User: A lone phenylalanine sits in a loop at this site on a DUF2922 domain-containing protein from Bacillaceae. I have a nanobody design against it, with both chains numbered sequentially.

Target: MAKKLELKFKNLEGSTVTISLDEPIEPADPTAVKQVMDTIINNDVFSSNGGSLVEASYAQIVDRNVTEVPLS

Starting nanobody: EVQLVESGGGLVQAGGSLRLSCAASGFYGGYLLTYWYRQAPGKEREWVAAIDLNGKENYADSVKGRFTISRDNSKNTVYLQMNSLKPEDTAVYYCNVLELGDEGKLKSYWGQGTQVTVSS

This is the structural model for those sequences.
Amino acid sequence: MAKKLELKFKNLEGSTVTISLDEPIEPADPTAVKQVMDTIINNDVFSSNGGSLVEASYAQIVDRNVTEVPLS
Amino acid sequence: EVQLVESGGGLVQAGGSLRLSCAASGFYGGYLLTYWYRQAPGKEREWVAAIDLNGKENYADSVKGRFTISRDNSKNTVYLQMNSLKPEDTAVYYCNVLELGDEGKLKSYWGQGTQVTVSS
Repeated sequence: MAKKLELKFKNLEGSTVTISLDEPIEPADPTAVKQVMDTIINNDVFSSNGGSLVEASYAQIVDRNVTEVPLS
Repeated sequence: EVQLVESGGGLVQAGGSLRLSCAASGFYGGYLLTYWYRQAPGKEREWVAAIDLNGKENYADSVKGRFTISRDNSKNTVYLQMNSLKPEDTAVYYCNVLELGDEGKLKSYWGQGTQVTVSS
């Protein structure tokens, strides 16, 4: 079971773009998370279909559990 | 394959100094940030300092004015100079490198940690 840290941004067109990190350490340090989001924006290191990332919206840790339904 | 090795920890009396090193090998891309974290026994890991790809430094309030992060790109090494050490600085210190990979995925690399013990 792998958790993900999702970093949510807005691009120039106002669309949400997600950059993620698998298996983050917990607890997530809010200052460290803000620093990586700001670094990504300020250095324009990521290209999206709707332009540069311009805003850090929020970050979240997602823990997904899946139960398979067997098909017979 | 990126490998990180911390060194420079040890036992030091309060008021003393240590310099930690985080040497990277196998690094293939530009990193976004290098962090130093620390973890004292029974406590959660906490952020201490950061240096970004442009050399911009940031520090936790608890270490400002006492610790300095720096980078030597020719040796692919990040340092943490720790001055005016206090017993509450006692912890295992870890370096953490973040790299932006393909397809909107960050990659995170951690060293094994180096012990710092500050006696009163």

Advisor: That is target F46. The site also spans a helix carrying Q35, V36 and T39, and a strand around S20. Every structure and shift in binding here is computed, not measured. Each mutant is compared with the parent, the best design so far.

User: True or false: S108M weakens binding.

Advisor: True, it is predicted to be much weaker. In CDR3, methionine keeps serine's contact with target L21 and reaches target I25, which binder R45 stops touching. The longer chain may crowd its neighbours, but the contacts hardly explain so large a drop.

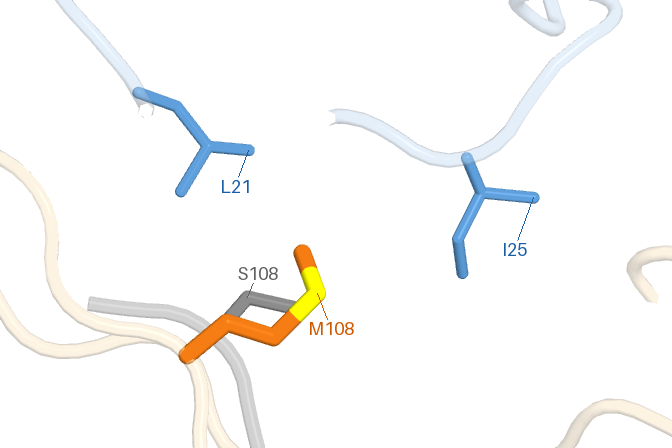
S108M near target L21 and I25, with the old side chain gray, the new one orange and target residues blue. The close-ups each come from a single predicted structure, whose polar contacts are dashed; a bond that most other predictions lack is treated as absent in the text.

User: Is L53H likely to make the binder stickier?

Advisor: No, likely less sticky. This CDR2 residue still rests against target N43, but binder L32 loses target V45. The polar ring may fit less well than leucine.

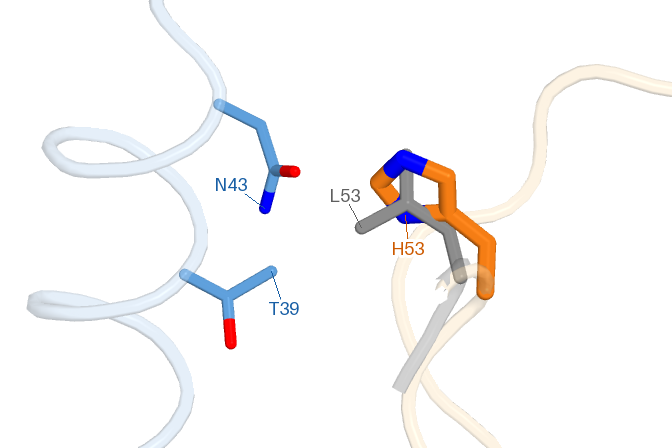
L53H near target T39 and N43.

User: How does L106S affect the bound state?

Advisor: It is greatly destabilised in the prediction, with no reliable pose. In CDR3, L106 lies against target I19 and L21 while its backbone hydrogen-bonds to that of target S20. Small, polar serine probably leaves this greasy patch uncovered.

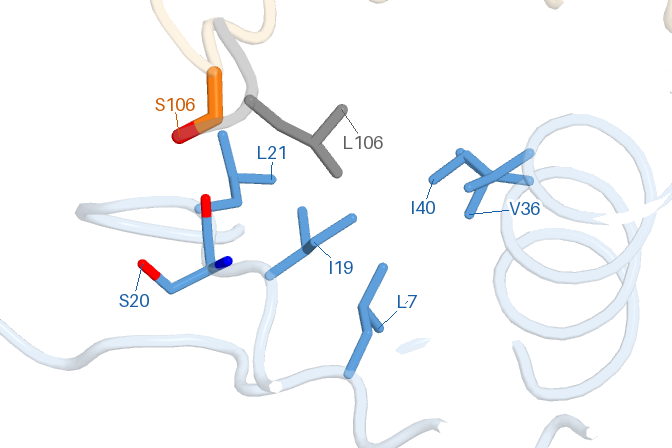
L106S overlaid on the parent's pose, near target I19, S20 and L21.

User: I'm worried L33Q, L98N, L100E and G104S might wreck binding. Should I be?

Advisor: Yes, predicted binding falls sharply, and no dependable pose emerges. The three leucines covered target Q35, V36, I19, V45 and F46. Polar replacements plausibly suit that mostly nonpolar surface poorly, though no change is isolated.

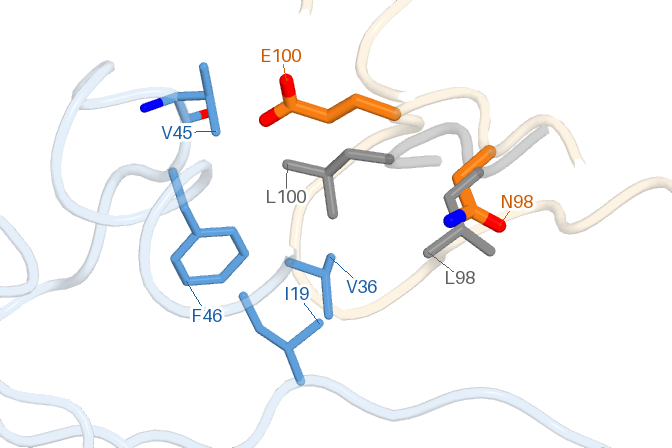
L100E and L98N overlaid on the parent's pose, near target I19, V36, V45 and F46.

User: Should I expect L32I, L33Y, D52E and L100I to leave binding intact?

Advisor: No, expect it to be far worse, with the pose uncertain. In CDR1, L32 met target T39, I40 and V45, and L33 met target Q35 and V36. The replaced leucines stay largely hydrophobic, so shape may matter too.

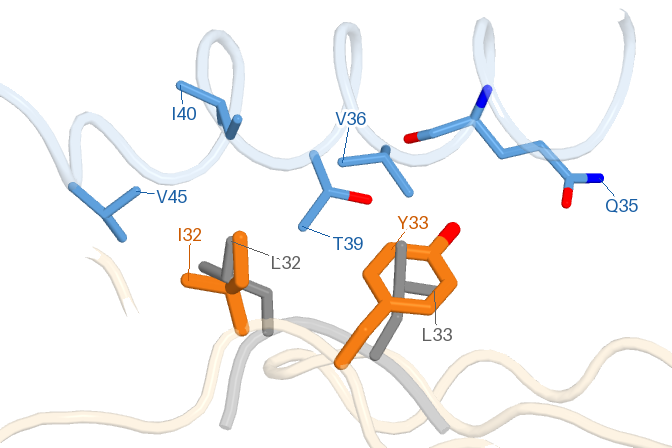
L32I and L33Y near target Q35, V36, T39, I40 and V45.

User: Describe the effect of L32Y, L33I, L106F and S108E.

Advisor: Decline, predicted to be steep, with no trustworthy pose. Rings replace leucines against target I40 and I19, and a charge replaces serine beside target L21. Either bulk or charge could be responsible.

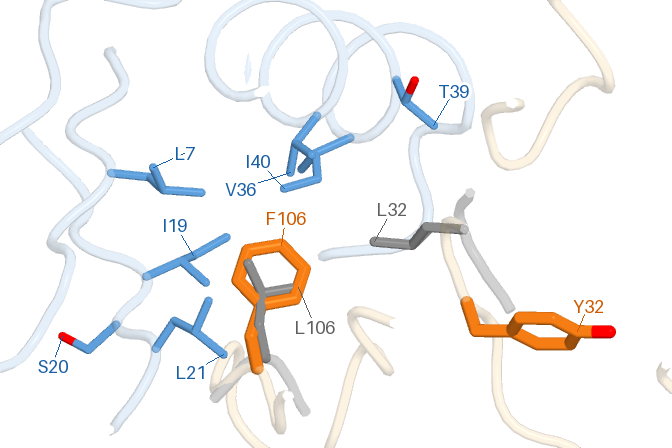
L106F and L32Y near target I19, L21, T39 and I40.

User: True or false: Y35R, N58R, G104P and L106A weaken binding.

Advisor: True, drastically in the model, which finds no convincing pose. Binder Y35 had hydrogen-bonded to target A32's backbone, and N58 touched target Q35. Proline lacks a backbone NH, which might disturb pairing with target S20, while alanine removes most of L106's side chain.

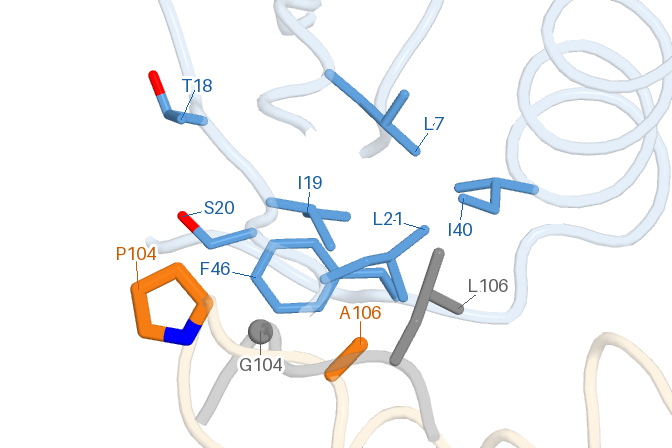
L106A and G104P near target I19, S20 and L21.

User: Are L33I, Y35F, L53I and L106R likely to make it stickier?

Advisor: No, likely far less sticky, and the pose is unresolved. Phenylalanine lacks the hydroxyl that probably bonded to target A32, and arginine brings charge to target I19 and L21. Their separate costs are unclear.

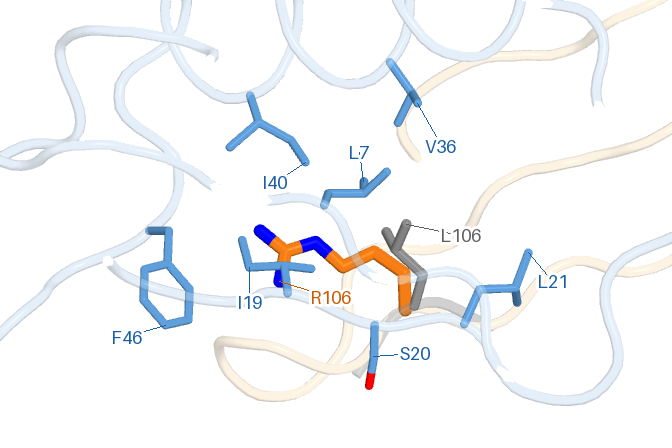
L106R overlaid on the parent's pose, near target I19, S20 and L21.

User: What does L32F do to the bound state?

Advisor: It is predicted to destabilise it severely, leaving no credible pose. Leucine nestled among target T39, I40 and V45, where a rigid ring may be hard to accommodate in this parent.

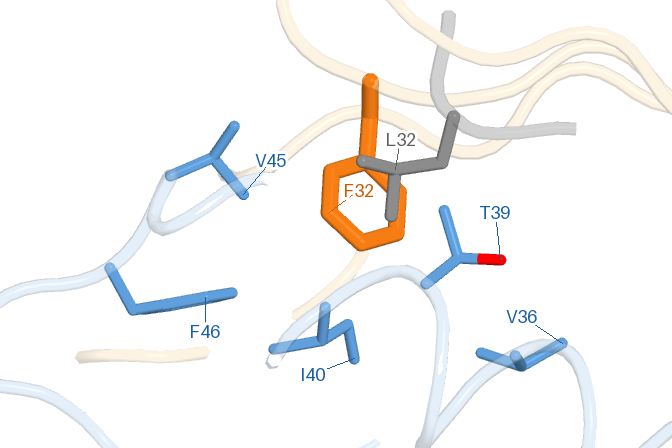
L32F near target T39, I40 and V45.

User: Should I worry about Y35W, D52S, L106P and S108K?

Advisor: Yes, binding is predicted to worsen greatly, with no settled pose. Proline could disrupt position 106's backbone bond to target S20, although the hydroxyl lost near target A32 or the charge beside target L21 may contribute.

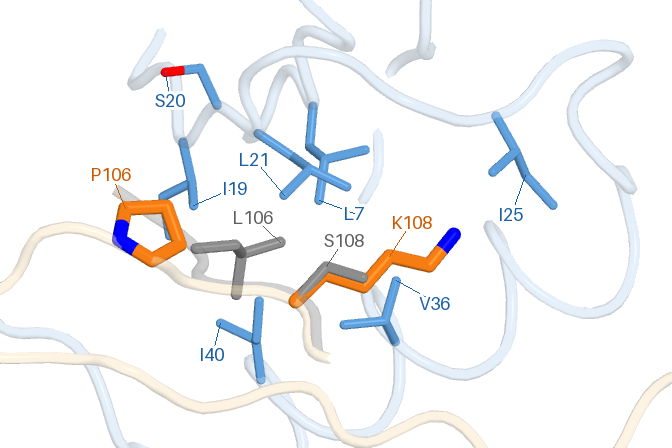
L106P and S108K overlaid on the parent's pose, near target I19, S20 and L21.

User: Will L106R alone leave binding intact?

Advisor: No, it is expected to be much worse, again without a reliable pose. Arginine has the length serine lacked, so the patch at target I19 and L21 seems to need a nonpolar partner.

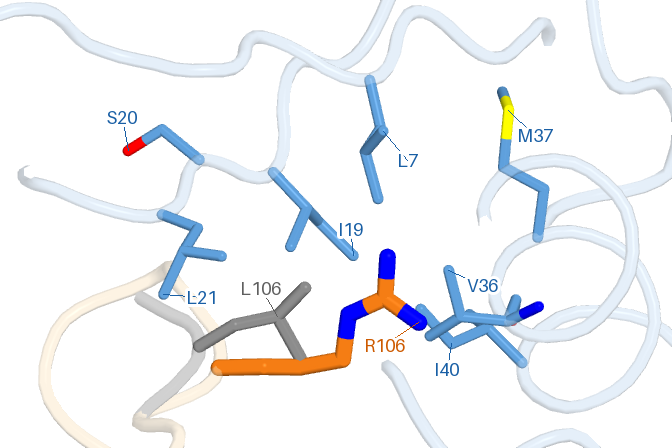
L106R overlaid on the parent's pose, near target L7, I19 and L21.

User: A verdict on D52N, N58Y, E103G and G104H?

Advisor: Improvement, as predicted. Where aspartate only grazed target T39, N52 touches it and forms a hydrogen bond. H104 keeps the backbone bond to target S20 and adds a ring against target F46. Y58 retains target Q35, and position 103 still makes no steady contact. Binder L33 also gains target T39, while Y35 bonds to target Q35 and touches V36. The credit cannot be divided, and all four changes enter the new parent.

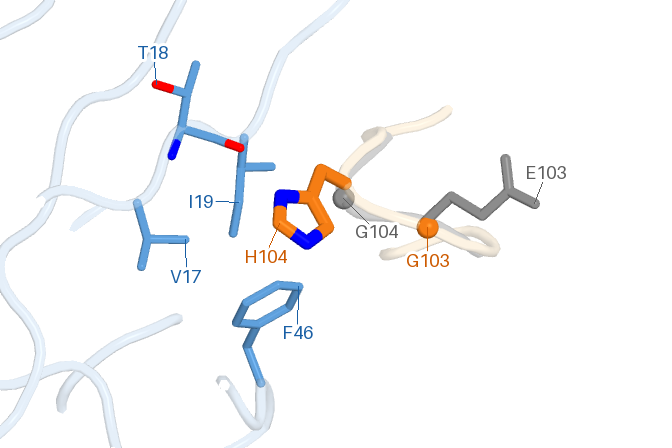
G104H and E103G near target V17, T18, I19 and F46.

User: True or false: Y31I weakens binding.

Advisor: False, it is predicted to strengthen it, and this mutant becomes the parent. Neither residue at this CDR1 position steadily touches the target, so the effect is presumably indirect. Binder H104 gains target I19 and a hydrogen bond to target S47's backbone, and L106 reaches target F46. Meanwhile L100 loses target I19, and binder K105 leaves both its salt bridge with target D22 and the like charge of target K4.

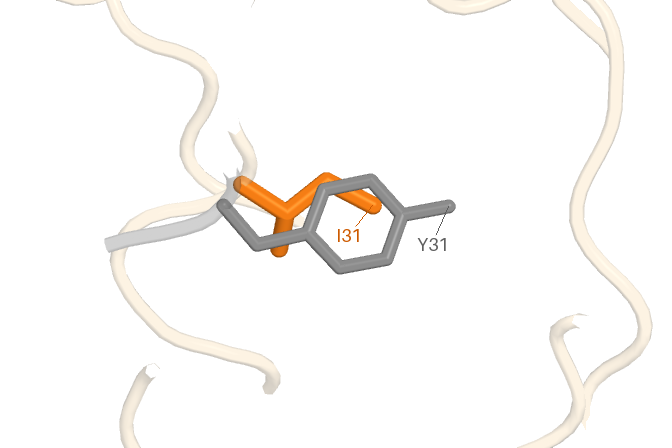
Y31I, with no target residue close enough to draw.

User: Are Y35L, Y58W, L100I and G101D likely to make it stickier?

Advisor: No, likely much less sticky. Binder L35 only brushes target A32, giving up tyrosine's hydrogen bonds and its contact with target V36. W58 adds a bond to target Q35, I100 keeps target V45 and F46, and D101 has no steady partner. Several framework contacts rearrange too. Losing tyrosine is a plausible cause, but it is not isolated.

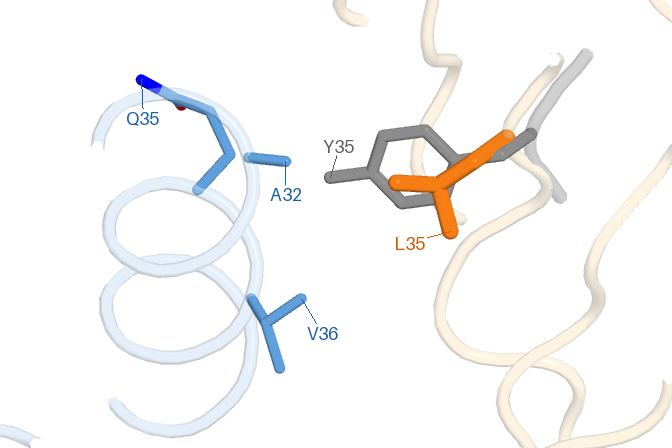
Y35L near target A32, Q35 and V36.

User: How does Y35W alone affect the bound state?

Advisor: It is destabilised in the prediction. Tryptophan still covers target A32 and V36 and bonds to Q35, but the bond to A32's backbone disappears, as does binder W47's contact with A32. This suggests tyrosine's size and hydroxyl fit particularly well.

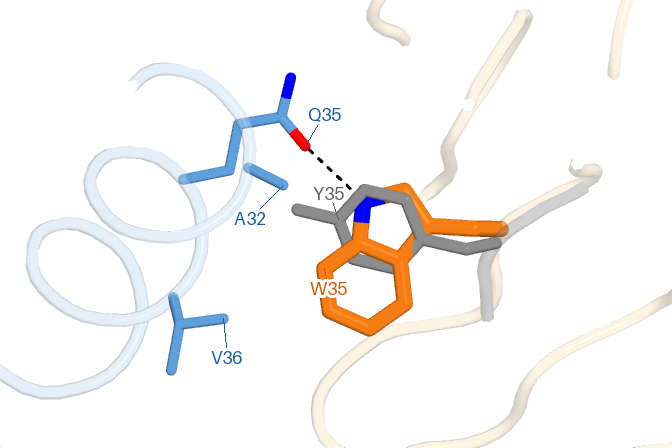
Y35W near target A32, Q35 and V36.

User: I'm worried about K105R. Should I be?

Advisor: No, predicted binding barely shifts, and the parent keeps lysine. Both positive side chains merely skim target I19, S20 and F46, so there is probably little to gain or lose.

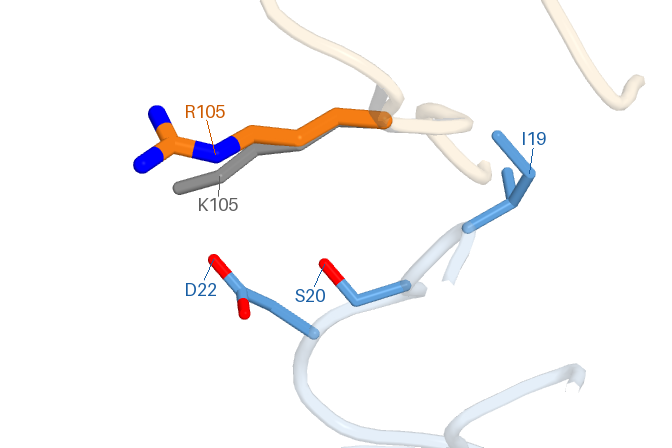
K105R near target I19, S20 and D22.

User: Should I expect L32F, Y35D, N54L and S108G to leave binding intact?

Advisor: No, expect a large loss, so the parent stays. Binder D35 gives up tyrosine's hydrogen bonds, L54 touches target N43 without asparagine's bond, and G108 scarcely reaches target L21. F32 does fit here, adding target V45, but binder L33 loses target V36 and T39. No single change can be blamed.

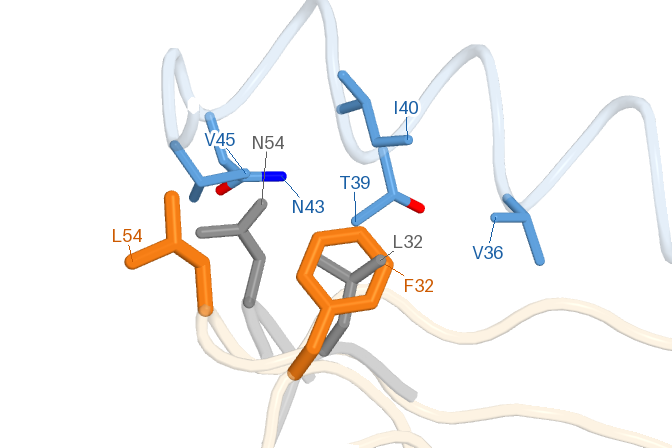
L32F and N54L near target T39, I40, N43 and V45.

User: Which design is best overall?

Advisor: The one carrying Y31I, D52N, N58Y, E103G and G104H. It is predicted to bind better than the start, with a confidently modelled interface.

Final nanobody: EVQLVESGGGLVQAGGSLRLSCAASGFYGGILLTYWYRQAPGKEREWVAAINLNGKEYYADSVKGRFTISRDNSKNTVYLQMNSLKPEDTAVYYCNVLELGDGHKLKSYWGQGTQVTVSS

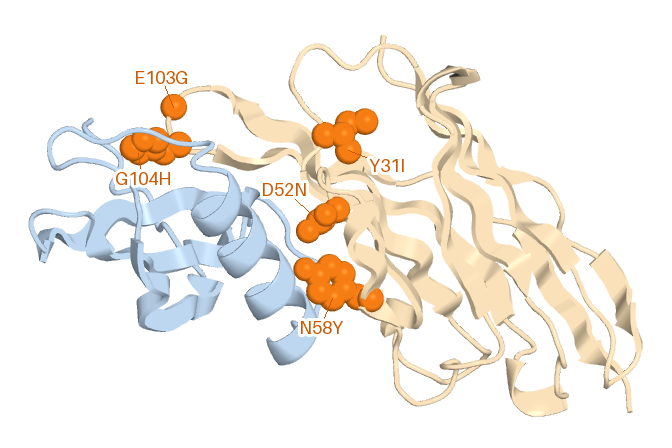
The final complex, with the target pale blue, the binder pale orange and changed side chains as orange spheres.

User: What does this target want from a binder?

Advisor: The predictions favor nonpolar cover with well-placed hydrogen bonds. Along the target's strand, they favor leucine at binder 106 against target L21 and F46, backbone bonds from 104 and 106 to target S20, and a small serine at 108. Along the helix, they favor tyrosine at binder 35, bonding to target A32 and Q35, and leucines at 32 and 53. Isoleucine at 31 seems to help indirectly.

Binder L33, L98, L100, N52, N54, Y58 and H104 also line the interface, though none is changed alone. Framework W47 meets the start of the helix, and Y37, R45 and W110 cover target I25.

The predictions argue against polar or charged side chains at 106, bulkier ones at 32 or 108, histidine at 53, and replacing Y35.